User: The target is a DUF4440 domain-containing protein from Spirosoma: MKTDVILDQDEVAIQQIFSQLATAWNTGDAVAFGQCLTKDCDYVTFTGQHIKGRQENQQIHHDLFNSWALKGSILHAGSEPPTIAFLSDAIALIHSTGTIQLRFQKKPPIDRLSIQTTVLIKTGDGWKVRAFHNCRVQKPGLFQRLLMAFKSK

The starting binder is a nanobody, numbered sequentially rather than by an antibody scheme: QVQLVESGGGSVQAGGSLRLSCAASGTNGSIYTAGWFRQAPGKEREGVAALVVLWGTAYYADSVKGRFTVSLDNAKNTVYLQMNSLKPEDTALYYCAADLKKDTGGTKSSVTGYWGQGTQVTVSA

A model of the two together, with the target as the first chain:
Amino acid sequence: MKTDVILDQDEVAIQQIFSQLATAWNTGDAVAFGQCLTKDCDYVTFTGQHIKGRQENQQIHHDLFNSWALKGSILHAGSEPPTIAFLSDAIALIHSTGTIQLRFQKKPPIDRLSIQTTVLIKTGDGWKVRAFHNCRVQKPGLFQRLLMAFKSK
Amino acid sequence: QVQLVESGGGSVQAGGSLRLSCAASGTNGSIYTAGWFRQAPGKEREGVAALVVLWGTAYYADSVKGRFTVSLDNAKNTVYLQMNSLKPEDTALYYCAADLKKDTGGTKSSVTGYWGQGTQVTVSA
């Protein structure tokens, strides 16, 4: 039997940040979500919107969590664990996947999977998200490829 | 003041198509999220489709996935539900819901939810 991997304290703390983000989402707590971020965090949505700083991020997530579409939604982590690369003692680069299940859906929508590149920095208050870049994992089907070819003229 | 006005309901044979429209009027806000719910006689109201504009992402109930498409026309502030391959089980009163986001001239914005009166869809065998 292979021995279990022993995670160091920084890896455990980083995994806890992602757990805190998920909990904040799943309870609709925009303030808790924002506390995982640095004050000057750069946050890019999968539509390319650049949200600058904790305060703007909290307002946007407050609005999302209170919308009829996202109220009661569940953030699901992907089946693979996040990959963590330490760029220094105080800077980590993470890749992770996830999807959002709306309350009227019976199961997590795997066709809405996203992948994130996240930069965390170690501050006096612990690890915080300094940069977040989201991307929709999507493979165009044959039908969609025909539509894109049609638009290309 | 703010109204969501549904249209496009009616009667159709199984296998047919209908396109529902939901126009937001009486507001300077833009659609932030939008969706469609339905209720058949004697059944609970159920979610059908949702569009999250910030994410450019549509979500569907499993029962309609692949047959229904939700979309937005920003210029008309109008949400559509294209319903293809309709089944008798799709017979219901269809409601539009939308959250509208107003720019209040600063960093603060407000999001307010609205609900339409419904449009009947009847699919005969």
């Amino acid at each position: 039997m292979k021995t279990d991997v022993i995670l160091d304290q920084d890896e455990v703390a980083i995994q806890q940040i992602f757990s805190q983000l998920a909990t904040a989402w799943n309870t609709g707590d925009a303030v808790a979500f924002g506390q995982c971020l640095t004050k000057d965090c750069d946050y890019v949505t999968f539509t390319g919107q650049h949200i600058k700083g904790r305060q703007e991020n909290q307002q946007i997530h407050h609005d999302l969590f209170n919308s009829w579409a996202l109220k009661g939604s569940i953030l699901h982590a992907g089946s693979e664990p996040p990959t963590i690369a330490f760029l220094s003692d105080a800077i980590a680069l993470i890749h992770s996947t996830g999807t959002i299940q709306l309350r009227f859906q019976k199961k997590p929508p795997i066709d809405r999977l996203s992948i994130q590149t996240t930069v965390l920095i170690k501050t006096g208050d612990g690890w915080k998200v300094r940069a977040f870049h989201n991307c929709r994992v999507q493979k165009p089907g044959l039908f969609q490829r025909l539509l894109m070819a049609f638009k290309s003229k | 003041q703010v109204q969501l006005v549904e249209s496009g309901g009616g009667s159709v044979q199984a296998g047919g198509s209908l396109r529902l429209s939901c126009a937001a009027s009486g507001t300077n806000g833009s659609i932030y999220t939008a969706g469609w719910f339905r209720q058949a006689p004697g059944k609970e109201r159920e979610g059908v489709a949702a569009l999250v504009v910030l994410w450019g992402t549509a979500y569907y109930a499993d029962s309609v996935k692949g047959r229904f498409t939700v979309s937005l026309d920003n210029a008309k502030n109008t949400v559509y539900l294209q319903m293809n391959s309709l089944k008798p089980e799709d017979t219901a009163l269809y409601y539009c819901a939308a959250d509208l986001k107003k720019d209040t001239g600063g960093t603060k914005s407000s999001v307010t939810g609205y609900w339409g009166q419904g449009t009947q869809v009847t699919v005969s065998a």

Where do they meet?

Reply: The nanobody's CDR1 and CDR3 meet the target's helical Asp63 and Leu64 and the following loop, including Ser67 and Trp68. CDR2 reaches target residues Phe46, Leu70, Ile100 and Arg112. Every structure and binding effect here is a computed prediction, not a measurement.

User: How would you classify the first step, T33Y with G35R?

Reply: Strongly affinity-reducing, by prediction. Binder Thr33 hydrogen-bonded to the target's Trp68, which binder Gly35 grazed. The variant has no reliable placement, perhaps because two large side chains crowd that ring. The start remains the running best.

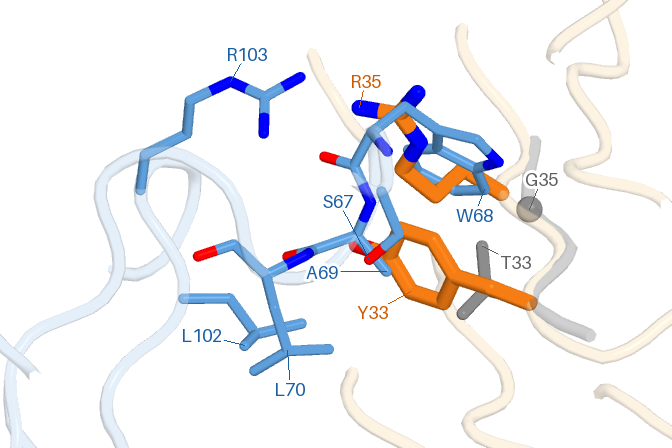
T33Y and G35R laid onto the earlier pose near target Trp68 and Ala69, with old side chains gray, new ones orange and target residues blue. In every panel, a dashed line is a polar contact in that particular model; the text follows the consensus of the predictions, so the two can differ.

User: Does D99Q strengthen or weaken the complex?

Reply: It is predicted to weaken it greatly. Binder Asp99 lay against the target's Ser67 and hydrogen-bonded to Trp68. With the longer, neutral glutamine, no dependable pose emerges in this background.

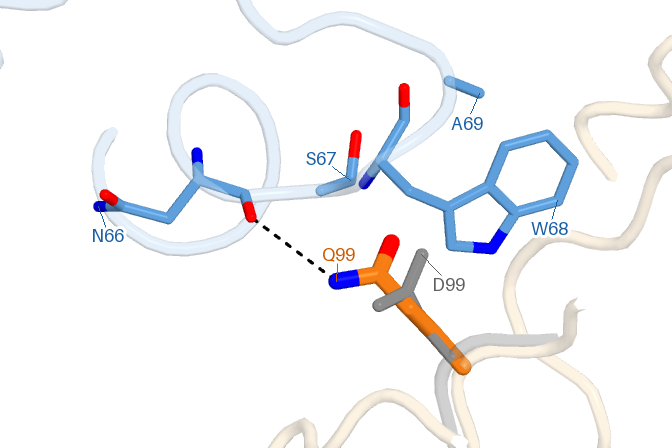
D99Q beside target Ser67 and Trp68.

User: Is G113N likely to harm binding?

Reply: No, it is predicted to help. Binder Gly113 had no consistent contact, whereas asparagine brushes the target's Asn66, Ser67 and Trp68, and binder Thr33 gains contact with Ser67. A small polar side chain plausibly suits this loop's edge. This becomes the running best.

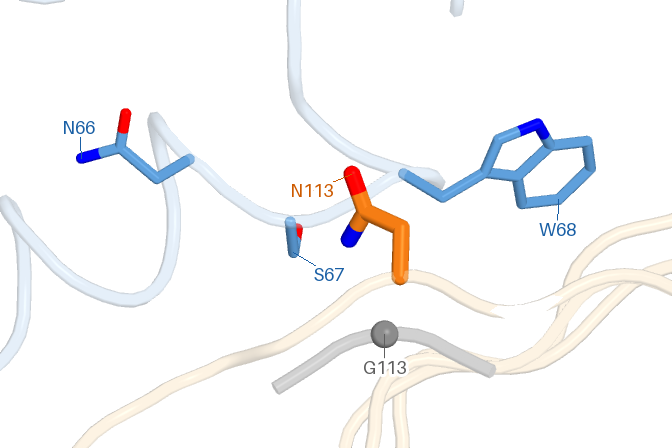
G113N beside target Asn66, Ser67 and Trp68.

User: Do Y32A, L54T and Y59R together raise binding?

Reply: They don't; predicted binding falls sharply. Binder Tyr32 and Leu54 both touched the target's Leu64, while Tyr59 lay across target Leu102, Gln105, Pro109 and Arg112. The pose becomes uncertain. Lost nonpolar surface or an arginine near Arg112 could each contribute.

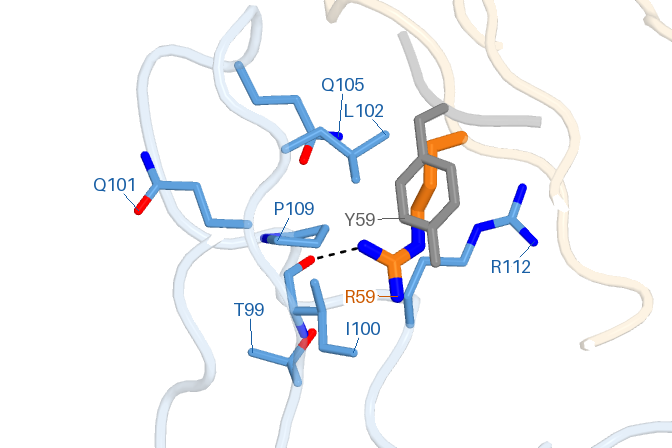
Y59R among target Leu102, Gln105, Pro109 and Arg112.

User: How do A58I, D99L and K101L affect the bound state?

Reply: It is heavily destabilised in the model, with no trustworthy pose. Binder Ala58 made a backbone hydrogen bond to the target's Arg112, Asp99 bonded to the target's Trp68 backbone, and Lys101 formed a salt bridge with target Asp63. Leucine side chains can replace neither of the last two, which may explain it.

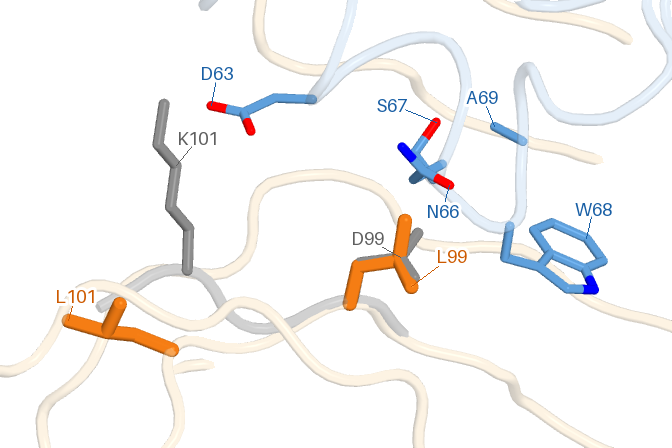
D99L and K101L laid onto the earlier pose near target Asp63 and Trp68.

User: How would you classify T33L with K101H?

Reply: As greatly reducing predicted affinity, with no settled placement. Leucine lacks the hydroxyl of binder Thr33, which bonded to the target's Ala69 backbone. Histidine, shorter than lysine and mostly uncharged, is a poor partner for target Asp63. Either could be responsible.

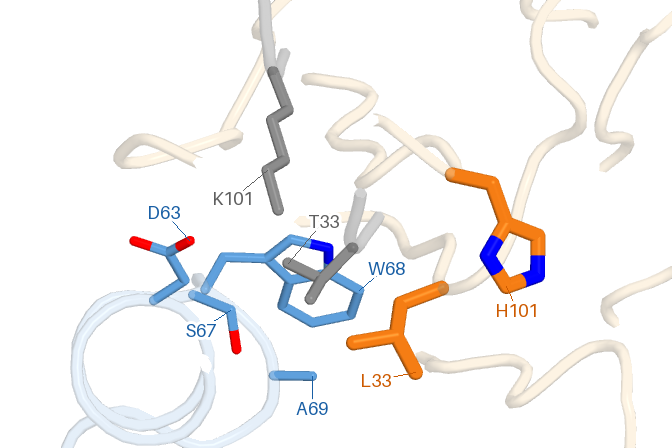
T33L and K101H near target Asp63, Ser67 and Ala69.

User: Does Y32F with T33L strengthen or weaken the complex?

Reply: It weakens the modelled complex severely, leaving the pose unresolved. Phenylalanine keeps the ring that binder Tyr32 set against the target's Asp63, Leu64 and Ser67. Suspicion therefore falls on losing Thr33 again, though that change is not isolated.

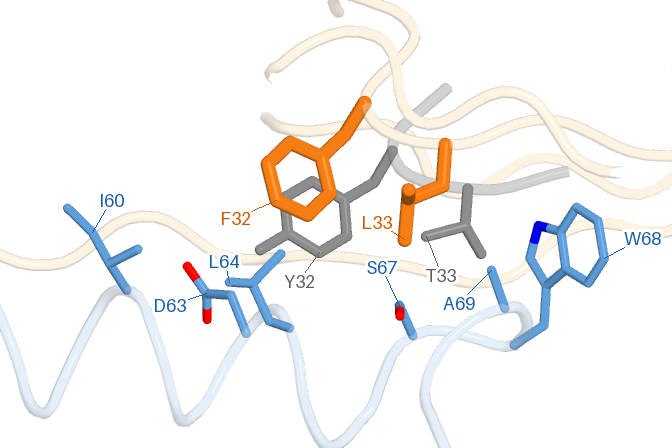
Y32F and T33L near target Leu64, Ser67 and Ala69.

User: Are G35E and D99E likely to be harmful?

Reply: Yes, very harmful by prediction, and no convincing pose remains. Glutamate adds bulk and charge where binder Gly35 skimmed the target's Trp68, and lengthens the acid that bonded to Trp68's backbone from position 99. Crowding is a possible cause.

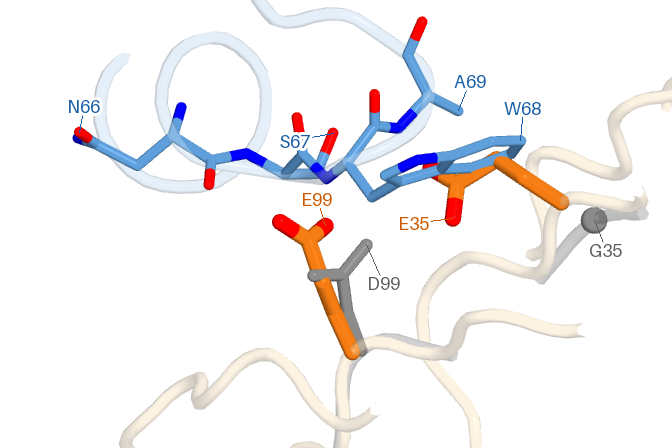
G35E and D99E laid onto the earlier pose around target Trp68.

User: Does Y32F with T57Q raise binding?

Reply: It does, in the prediction. Binder Phe32 keeps tyrosine's contacts with the target's Asp63, Leu64 and Ser67, so the hydroxyl seems dispensable. Gln57, longer than threonine, still touches target Arg112 and also reaches Phe46. Binder Leu54 gains target Thr45 and Gln49, and Ala50 gains Ala69, although Trp55 loses Leu64. The pair shares the credit and enters the running best.

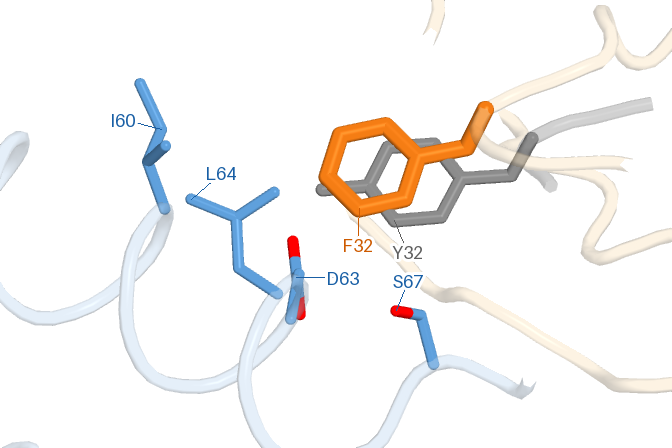
Y32F against target Asp63, Leu64 and Ser67.

User: What do L54V, A58G and D99Q do to the bound state?

Reply: Its predicted stability is essentially unaltered, so the running best stands. The shorter binder Val54 loses the target's Leu64 but adds a backbone bond with Thr47. Gly58 keeps its backbone bond to target Arg112. Gln99 trades target Trp68 for a bond to the Asp63 backbone. D99Q was damaging alone, so its effect appears to depend on its surroundings.

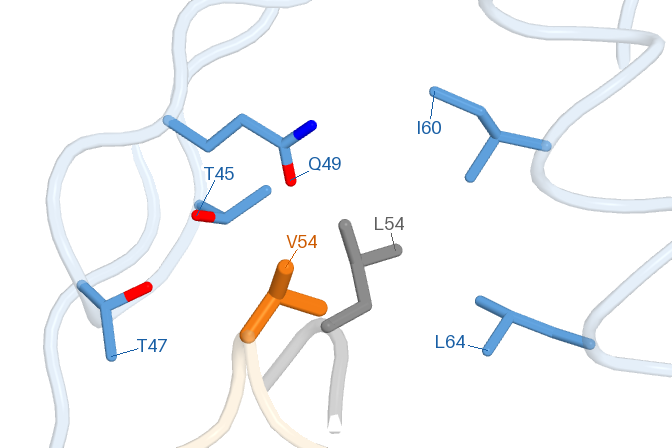
L54V near target Thr45, Thr47, Gln49 and Leu64.

User: How would you classify D99T, S109G and S110G together?

Reply: Affinity-enhancing, as computed. Binder Thr99 rests less on the target's Trp68 than aspartate did, but keeps the bond to its backbone. Ser109 bonded to target Asp63 and Ser110 had no regular partner; now the glycine backbones bond to target Gln59 and Asp63, respectively. Binder Val111 and Asn113 also engage target Asn66. Glycine's flexibility may let CDR3 settle against the helix. All three join the running best.

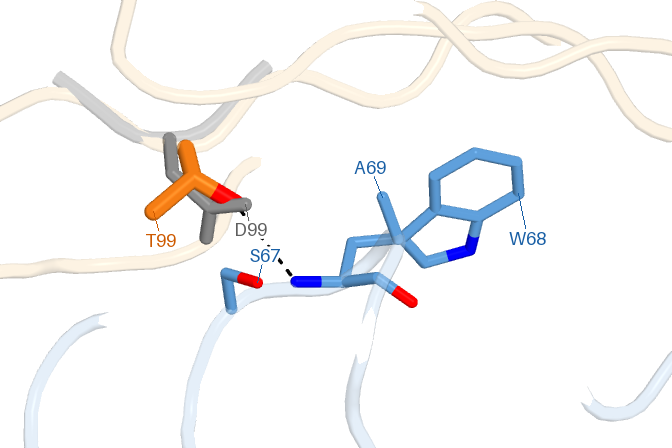
D99T beside target Ser67, Trp68 and Ala69.

User: Does T99E with G109D strengthen or weaken the complex?

Reply: The prediction is a much weaker complex. Binder Glu99 keeps threonine's contacts and leans on the target's Trp68, but Asp109 loses glycine's bond to target Gln59. Binder Phe32, Thr33 and Val111 each lose a contact too. Two added acids near target Asp63 may be unfavorable.

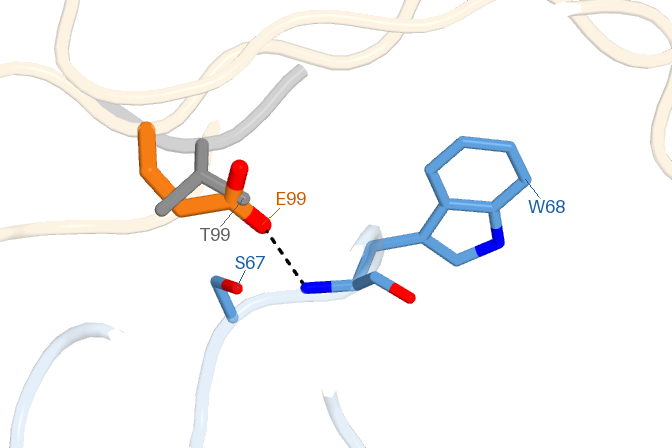
T99E beside target Ser67 and Trp68.

User: Is F32L likely to be harmful?

Reply: No, it is predicted to be about neutral. Binder Leu32 keeps the target's Asp63 and Leu64 and gives up Ser67, suggesting that nonpolar bulk matters more here than aromaticity. The running best keeps Phe32.

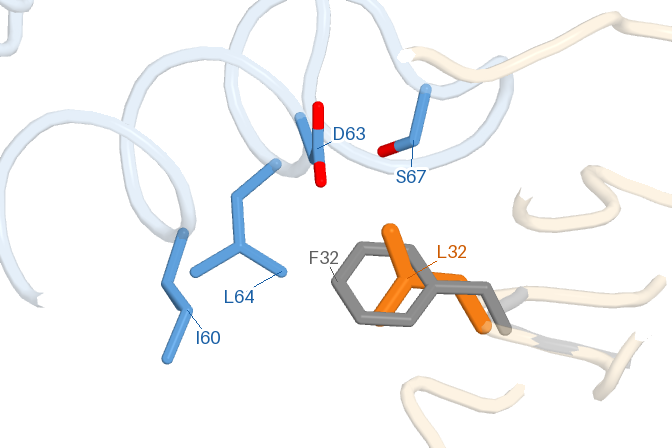
F32L near target Asp63, Leu64 and Ser67.

User: Do Y59F, A97S and G106N raise binding?

Reply: They don't; they lower predicted binding. Without the hydroxyl, binder Phe59 gains the target's Ile100 but loses Pro109 and Arg112. Ser97 touches target Trp68 as alanine did, and position 106 stays without a lasting contact. Binder Phe32, Thr33 and Leu54 also shed contacts. The hydroxyl may help position CDR2, but it isn't tested alone.

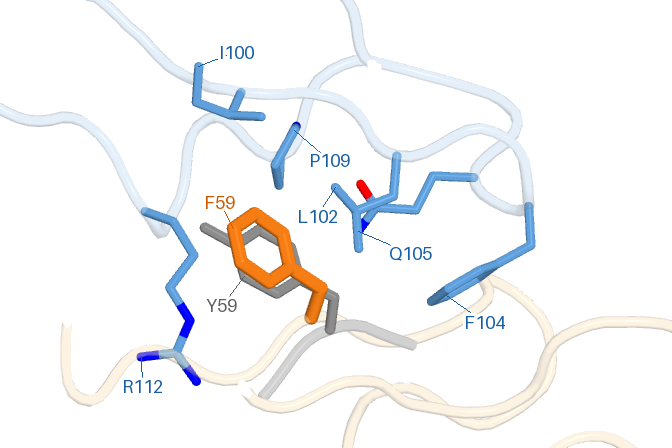
Y59F among target Ile100, Leu102, Pro109 and Arg112.

User: How would you characterise the impact of Q57K with G110A?

Reply: The modelled bound state is destabilised. Binder Lys57 keeps the target's Phe46 but swaps glutamine's contact with Arg136 for Arg112, bonding to its backbone. Ala110 loses glycine's bond to target Asp63. A positive charge near two arginines, or a stiffer CDR3, could be the cost.

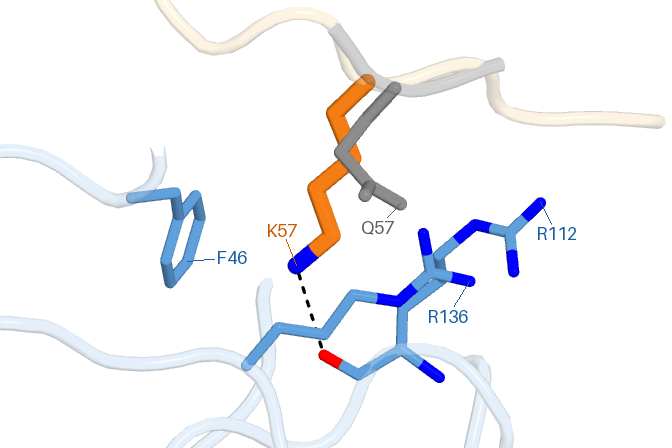
Q57K near target Phe46, Arg112 and Arg136.

User: How would you classify A50M, A97E and N113V?

Reply: Sharply affinity-reducing in the prediction, without a credible pose. All three binder positions touched the target's Trp68. Larger residues may not fit where the alanines sat, and valine cannot reproduce Asn113's side-chain bonds to the target's Asn66 and Trp68 backbone.

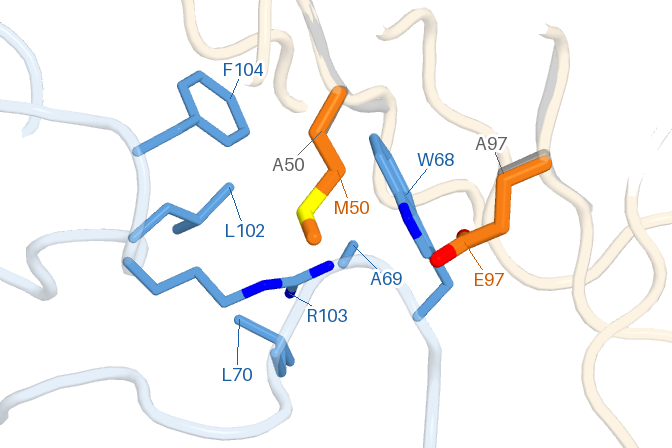
A50M and A97E laid onto the earlier pose near target Trp68 and Phe104.

User: Do T33Y, Y59E and K108H strengthen or weaken the complex?

Reply: They are expected to weaken it greatly, and its geometry becomes unclear. Binder Thr33's fit against the target's Ala69 is probably disturbed, and glutamate removes the ring that covered target Leu102 and Pro109. Binder Lys108 only grazed target Gln59, making it a less obvious cause.

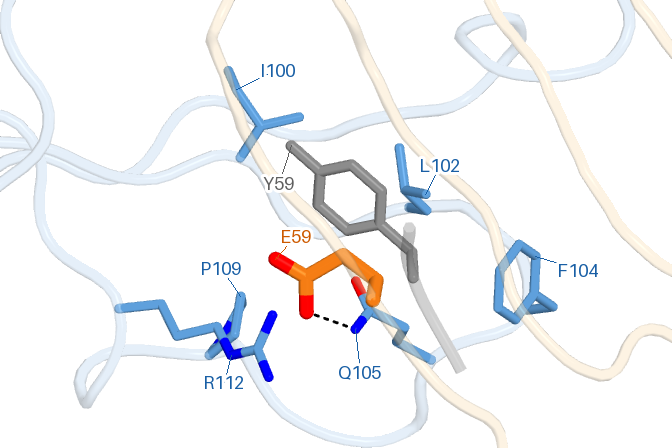
Y59E near target Leu102, Pro109 and Arg112.

User: Are L54V, W55A and T99Y likely to be harmful?

Reply: Yes, predicted binding drops steeply and no firm pose is found. Alanine cannot fill the space binder Trp55 occupied among the target's Trp25, Phe46, Leu70 and Ile100, and Tyr99 may crowd target Ser67. L54V, beside target Leu64, was tolerated in an earlier combination, so the other two seem likelier causes.

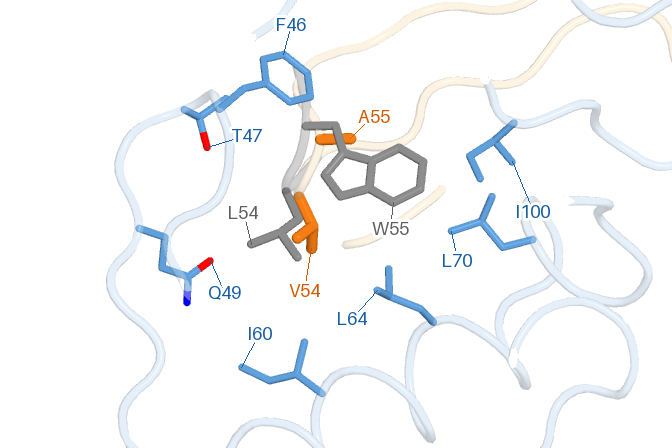
L54V and W55A laid onto the earlier pose near target Phe46, Leu64, Leu70 and Ile100.

User: Which design is best overall?

Reply: The one carrying Y32F, T57Q, D99T, S109G, S110G and G113N. It has a confidently modelled interface and far better predicted binding than the start: QVQLVESGGGSVQAGGSLRLSCAASGTNGSIFTAGWFRQAPGKEREGVAALVVLWGQAYYADSVKGRFTVSLDNAKNTVYLQMNSLKPEDTALYYCAATLKKDTGGTKGGVTNYWGQGTQVTVSA

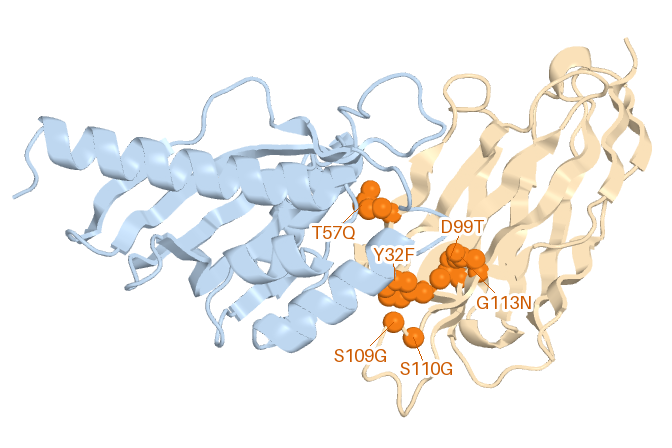
The final complex, with the target pale blue, the binder pale orange and side chains that differ from the start as orange spheres.

User: What does this target want from a binder?

Reply: The predictions favor enclosing the target's Trp68 with binder Phe37 and Trp115, small residues at 35, 50 and 97, and compact polar groups bonding to that loop's backbone: Thr33, Thr99 and Asn113.

Along the target's helix, they favor phenylalanine or leucine at binder position 32 against Leu64, Lys101 paired with Asp63, and glycines at 109 and 110. In CDR2, they favor Trp55 in the target's hydrophobic patch, neutral Gln57 by target Phe46, and Tyr59 across target Leu102 and Pro109.

Most of these preferences are inferred from combined changes or from contacts alone. With that caution, the predictions argue against bulk at binder positions 33, 35, 50 and 97, added acids at 99 and 109, and removing Lys101's charge or the rings at 55 and 59.